The target was the DNA repair protein RecO from Rickettsia.

Target sequence: MSIVYEIRNLEEARNFLSSVEEQLILTNHASSVKYYGMLAIDYMFKTLSKEFPEKVLDLTVNVGEDHAALFTAIKLGYKNIAYTGDSEEARGLLCGYQTVIASDCKERSNPENN

Starting minibinder: DDEDDFKEMFEDQDGGNEEAFINFLESIVDGASPDNKKLINKLIKKLKKIKDSDDSDDKKKKKVAKAGGKYVKERKKLN

Here is the predicted structure of the unmutated complex.
Amino acid sequence: MSIVYEIRNLEEARNFLSSVEEQLILTNHASSVKYYGMLAIDYMFKTLSKEFPEKVLDLTVNVGEDHAALFTAIKLGYKNIAYTGDSEEARGLLCGYQTVIASDCKERSNPENN
Amino acid sequence: DDEDDFKEMFEDQDGGNEEAFINFLESIVDGASPDNKKLINKLIKKLKKIKDSDDSDDKKKKKVAKAGGKYVKERKKLN
């Protein structure tokens, strides 16, 4: 069982990651990509992954309902994406990837990483 | 309403704390696109003035929401 940690800012995350001995899954606030863009949020994830490679077990990027951000996250190489939108095009792509599905995508055959 | 939605995000993510909000924006600004980076830096500057003001906590939160709403409006023009 892995702990999921929602990043608020790098300063707080660095303090927390320095103090814990467990490996963690990092995620972001559901609305942050909407207001600041996927590239900005990707930068925050990549910074922490580089600084704490032994403690960051995995990343789950939350793109909320933002269809365009979902495709950008896929292009950036994210394997675990939380998407709560209802785009049929996006859900077709998610069924071919390892991802977190909020509602209507068909069953995935390999939900292995959290 | 964009301003109300932004205020809700500010409270959920940053606990309604302008210093935490500034720290978040500074955590992401270097990864933003050039045009968005300019808007985020402008927002950071406004928030630092609000943080350093003598206003009550309630006034500060209202000013943060207003600054955030303006940011959202300007960011929409980039799209």

All structures and binding changes were computed predictions, not laboratory measurements.

The first mutant combined D5W and I28F. The binder's Asp5 had grazed the target's Lys34 and Tyr35, while Ile28 rested against target Tyr36, Ala40 and Met44. The mutant was predicted to bind far more weakly and could not be placed reliably. Phenylalanine may have been too bulky for that hydrophobic patch, although the tryptophan could also have been responsible.

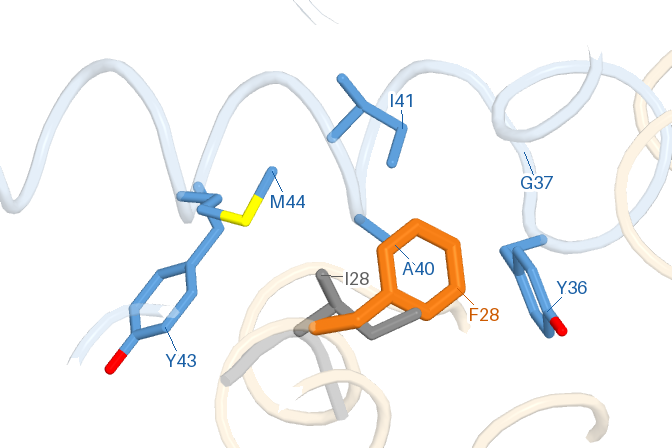
I28F near target Tyr36, Ala40 and Met44, overlaid on the parent pose, with the old side chain gray, the new one orange and target residues blue. Throughout, dashed lines are the polar contacts of just the one model drawn; a bond that most other predictions lack is treated as absent in the text.

N23S and I40N replaced binder Asn23, which touched target Asn9 and hydrogen-bonded to Glu11, and binder Ile40, which had no lasting target contact. The modelled interaction became much weaker, with no dependable pose. A lost hydrogen bond or a destabilized third binder helix could explain this.

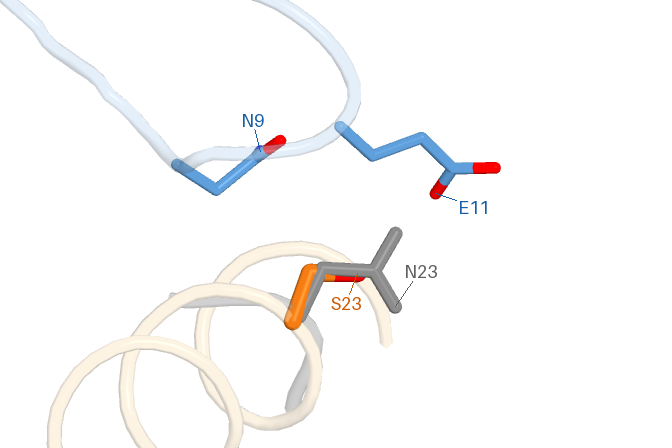
N23S on the parent pose, beside target Asn9 and Glu11.

S27E and G31V altered the binder's second helix. Ser27 had packed against target Asn9 and Leu10, hydrogen-bonding to the latter's backbone, and Gly31 had skimmed target Leu39, Ala40 and Tyr43. Predicted binding was far weaker and the pose uncertain. Both substitutions added bulk, perhaps where there was little room.

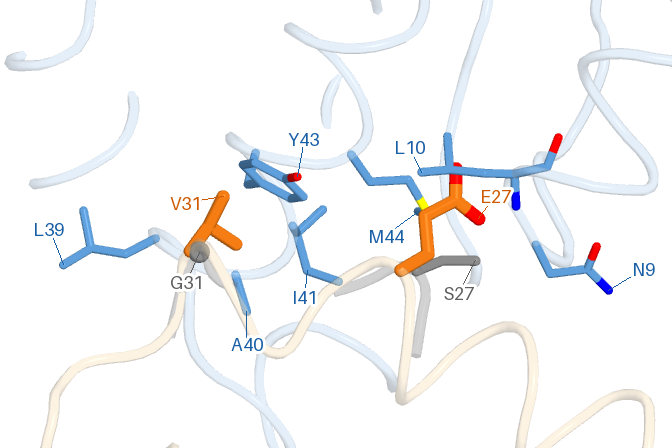
S27E and G31V on the parent pose, with target Asn9, Leu10 and Tyr43.

F6M and R75F changed two binder residues that leaned on target Tyr35, with Arg75 also hydrogen-bonding to its backbone. This mutant was predicted to bind much more weakly, and its contacts were unresolved. Methionine lacks an aromatic ring and the phenylalanine side chain has no hydrogen-bond donor, so either loss may have mattered.

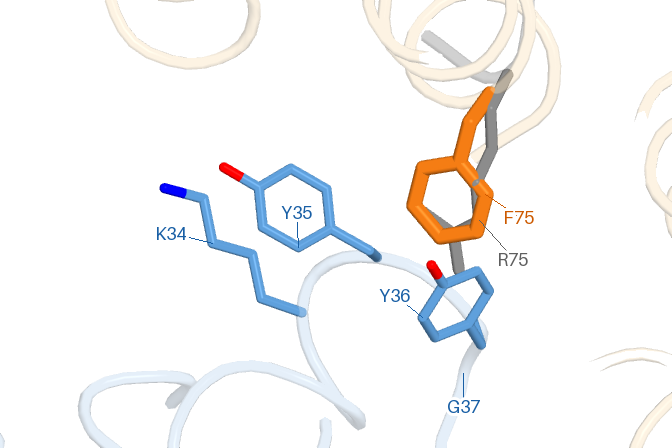
R75F on the parent pose, beside target Lys34 through Gly37.

N23D and G31R put charges at binder Asn23, the partner of target Asn9 and Glu11, and at Gly31, near target Tyr43. The modelled interaction weakened greatly, leaving no trustworthy pose. Aspartate may have repelled Glu11, or arginine may have crowded the target helix.

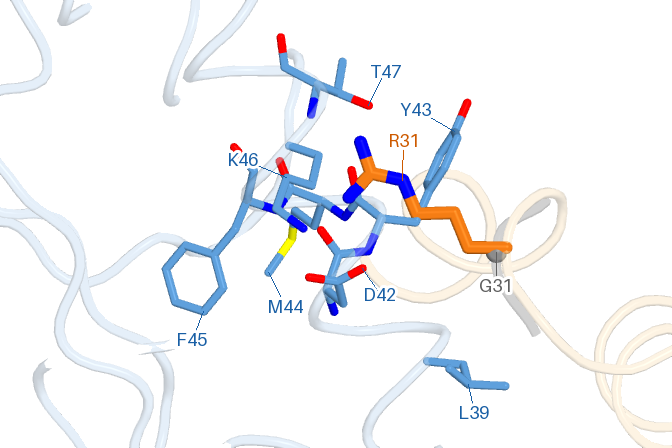
G31R on the parent pose, facing target Leu39, Asp42 and Tyr43.

A20K lengthened a binder side chain that had only brushed target Asn9. Binding was predicted to be far weaker. No reliable pose emerged, and so light a contact did not explain the loss.

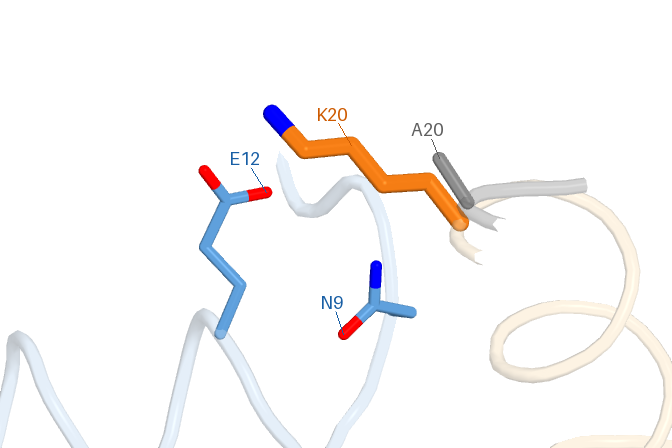
A20K on the parent pose, near target Asn9 and Glu12.

D12E and F24Q came next. Binder Asp12 had scarcely reached target Arg8 and His29, while Phe24 lay against target Tyr36 and Met44. The mutant was predicted to bind more tightly and replaced the starting design as the parent sequence. Glu12 now hydrogen-bonded to His29, and Gln24 to Tyr36 and the Arg8 backbone. Gln24 also packed against Tyr36, though binder Tyr71 no longer did. Longer reach at position 12 and polar bonding at 24 plausibly helped, but their contributions were not separated.

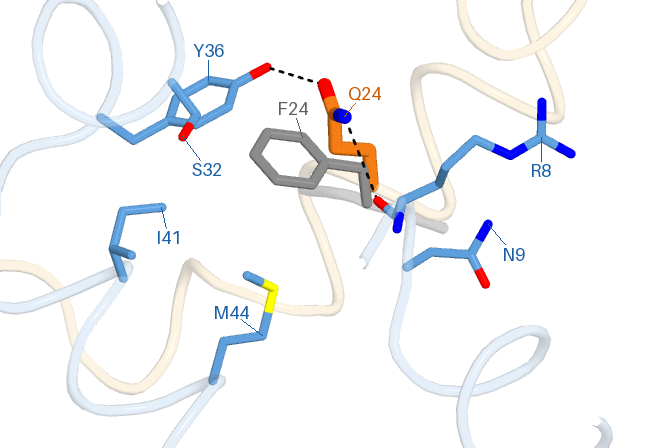
F24Q among target Arg8, Asn9, Tyr36 and Met44.

G31V was then made alone, at the binder glycine bordering target Leu39, Ala40 and Tyr43. The modelled interaction got much weaker, with no well-defined pose. Valine's branched side chain probably hindered the close approach of the two helices.

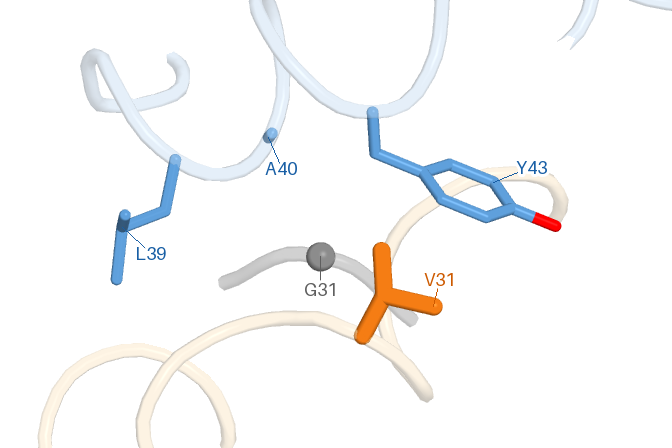
G31V opposite target Leu39, Ala40 and Tyr43.

D2G was paired with N23W. Binder Asp2 had formed a salt bridge with target Lys34 and a backbone hydrogen bond to Tyr35, while Asn23 touched target Asn9. The pair was predicted to bind far more weakly and gave no clear pose. The missing charge or the large indole may have been the cause.

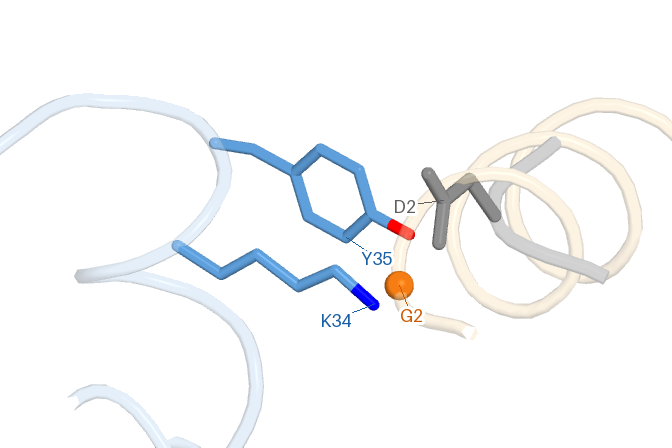
D2G on the parent pose, near target Lys34 and Tyr35.

Q13H replaced a binder glutamine that packed only against target Arg8. The modelled interaction grew stronger, and this mutant became the parent sequence. His13 nestled among target Arg8, His29, Ser31, Ser32, Tyr35 and Tyr36, hydrogen-bonding to Ser32 and, through its backbone, to Asn9. A compact ring capable of hydrogen bonding apparently suited this polar, aromatic site. Nearby, binder Met9 gained packing with target Lys34, as did binder Glu12 with His29, and binder Asp14 hydrogen-bonded to Tyr35. The binder's Asp2 lost its bonds to Lys34 and Tyr35, and its Asp5 no longer packed against Tyr35.

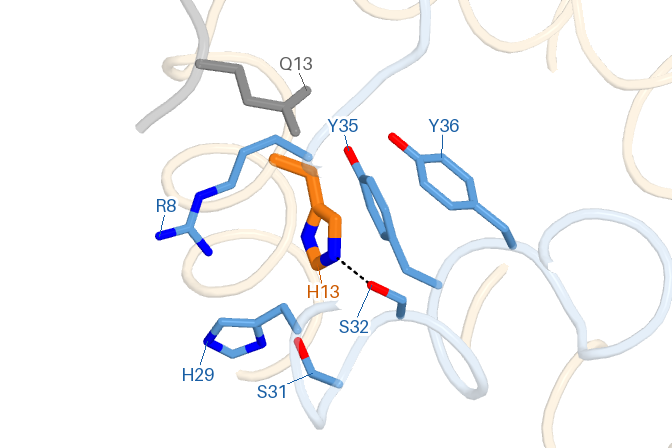
Q13H among target Arg8, His29, Ser32, Tyr35 and Tyr36, with the earlier binder laid onto the mutant's pose.

E12F and Y71Q followed. Binder Glu12 had formed a salt bridge with target Arg8 and touched His29, and Tyr71 had hydrogen-bonded to the backbone of target Tyr35. Much weaker binding was predicted, without a credible pose. Losing either polar link could have accounted for it.

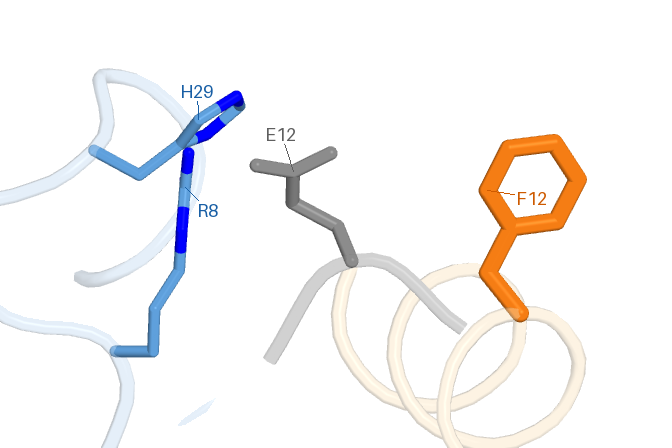
E12F on the parent pose, beside target Arg8 and His29.

I28A trimmed the binder side chain lying on target Tyr36, Ala40 and Met44. The modelled interaction became far weaker and the placement uncertain. Alanine was presumably too small to cover this hydrophobic patch.

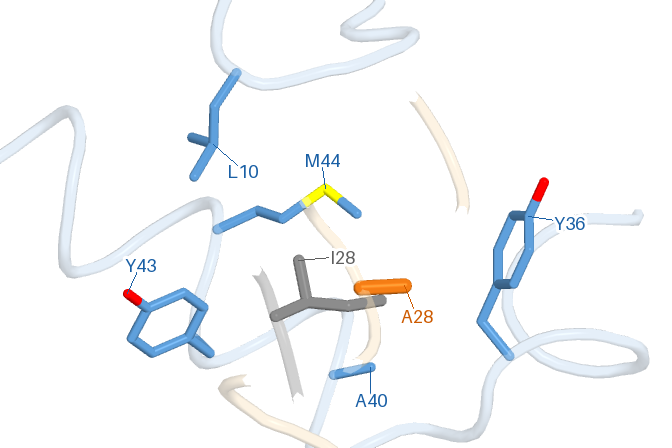
I28A facing target Tyr36, Ala40 and Met44.

E12K and I28V reversed the binder's charge beside target Arg8 and His29 and shortened the isoleucine on that same patch. The mutant was predicted to bind more weakly. Lys12 made no persistent target contact, and Val28 kept Tyr36 and Met44 but lost Ala40. Repulsion from Arg8 and looser packing were both plausible causes.

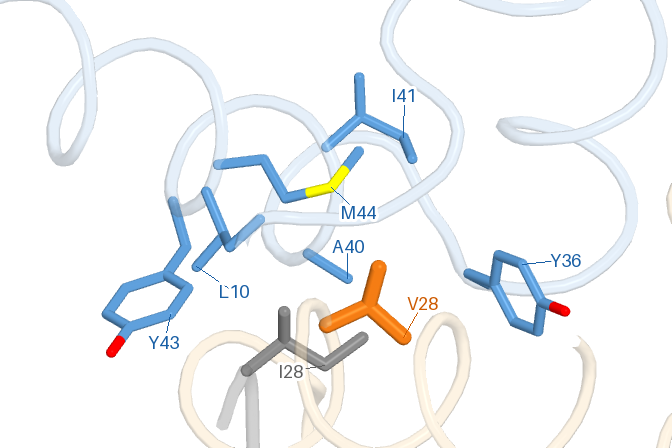
I28V facing target Tyr36, Ala40 and Met44.

E12N and F21L replaced binder Glu12, the partner of target Arg8 and His29, and Phe21, which rested on target Tyr35. The modelled interaction weakened sharply, and no pose was reliable. Suspicion fell on the lost salt bridge, though neither substitution was tested alone.

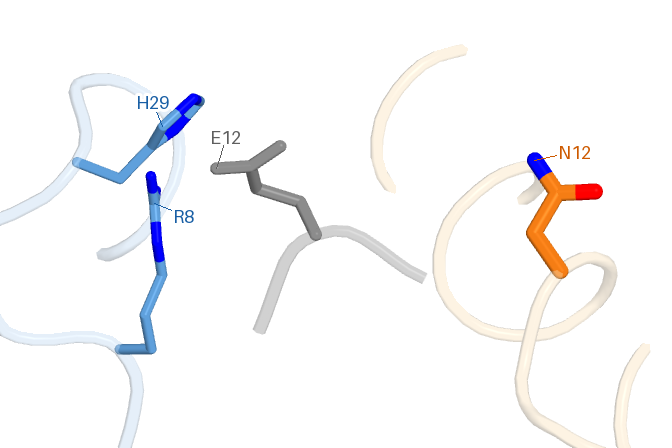
E12N on the parent pose, beside target Arg8 and His29.

G31V returned alongside V72A. Binder Gly31 still skirted target Leu39, Ala40 and Tyr43, while Val72 by then had no stable target contact. Predicted binding was far weaker. Val31 did pack against Tyr43, binder Glu12 gained a backbone hydrogen bond to target Arg8, and Ala72 found no steady partner. These contacts did not explain the loss, but it matched that of G31V alone.

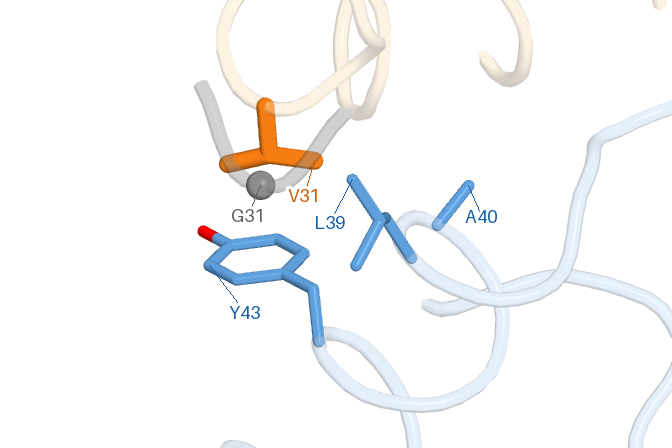
G31V beside target Leu39, Ala40 and Tyr43.

G31S and A32G altered the end of the binder's second helix and the adjoining loop. Both old residues had lightly touched target Leu39 and Ala40, and Gly31 also Tyr43. The mutant was predicted to bind much more weakly and had no settled pose. Even serine may have been unwelcome at position 31, or the new glycine may have loosened the loop.

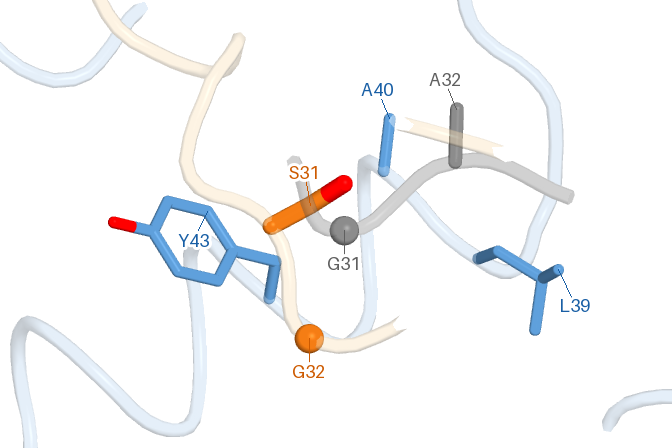
G31S and A32G near target Leu39, Ala40 and Tyr43.

F21W and G31Y enlarged binder Phe21, which lay on target Tyr35, and Gly31, at the edge of target Leu39, Ala40 and Tyr43. A far weaker modelled interaction resulted. Trp21 merely grazed target Tyr36, while Tyr31 packed against Tyr43. As with valine, reaching Tyr43 apparently failed to offset other costs.

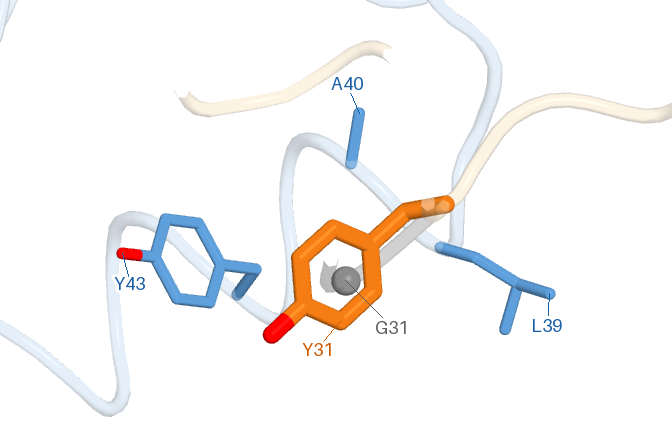
G31Y opposite target Leu39, Ala40 and Tyr43.

F10W and F21L changed two binder phenylalanines near target Tyr35, which Phe10 had brushed and Phe21 had pressed against. The mutant was predicted to bind more tightly and became the parent sequence. Trp10 and Leu21 each touched Tyr35 only lightly, so target contacts did not explain the gain; packing within the binder may have improved. Leucine's acceptance here suggested that E12N had caused the earlier loss, unless Trp10 compensated for F21L.

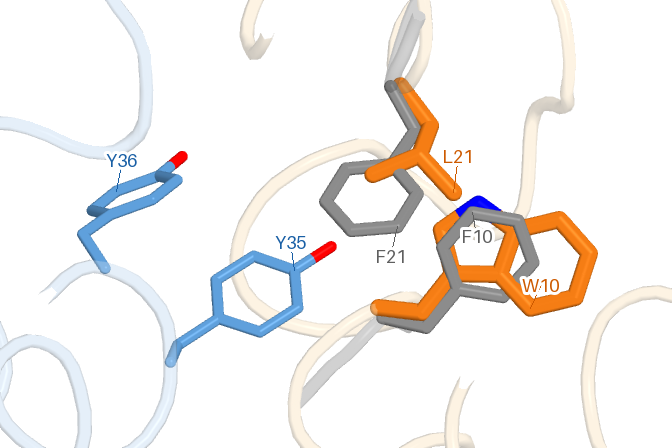
F21L and F10W near target Tyr35 and Tyr36.

That mutant was the best design overall. It carried F10W, D12E, Q13H, F21L and F24Q, had a confidently modelled interface, and was predicted to bind far more tightly than the starting design.

Final sequence: DDEDDFKEMWEEHDGGNEEALINQLESIVDGASPDNKKLINKLIKKLKKIKDSDDSDDKKKKKVAKAGGKYVKERKKLN

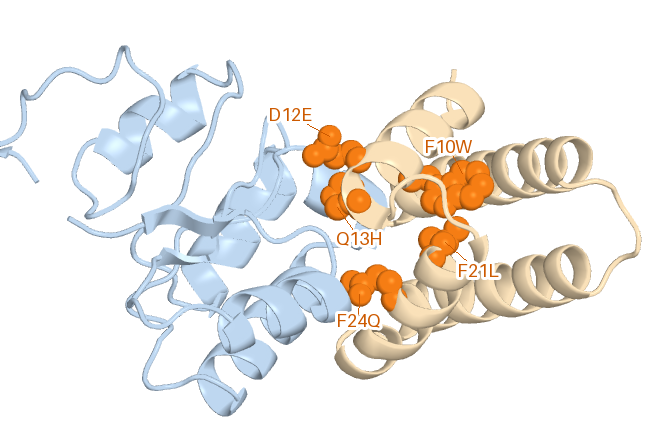
The whole final complex, with the target pale blue, the binder pale orange and side chains that differ from the start as orange spheres.

Against RecO, the predictions favored a polar cluster beside a closely fitted hydrophobic contact. On the binder, this meant histidine at 13 among target His29, Ser32, Tyr35 and Tyr36, and glutamate at 12 to pair with target Arg8, despite the like charge of target Glu6 nearby. Glutamine at 24 ended up hydrogen-bonded to target Tyr36 and the Leu10 backbone, while isoleucine at 28 covered target Tyr36, Ala40 and Met44. Around these, binder Phe6 and Met9 packed against Tyr35 and Asp14 hydrogen-bonded to it. Binder Asn36, Tyr71 and Arg75 supplied hydrogen bonds to the target backbone at Tyr36, Tyr35 and Val33, respectively.

The predictions disfavored lysine at binder position 20, alanine at 28 and valine at 31, each tested alone. Less conclusively, paired substitutions argued for keeping Gly31, Asn23, the exact size of Ile28 and the negative charge at position 12.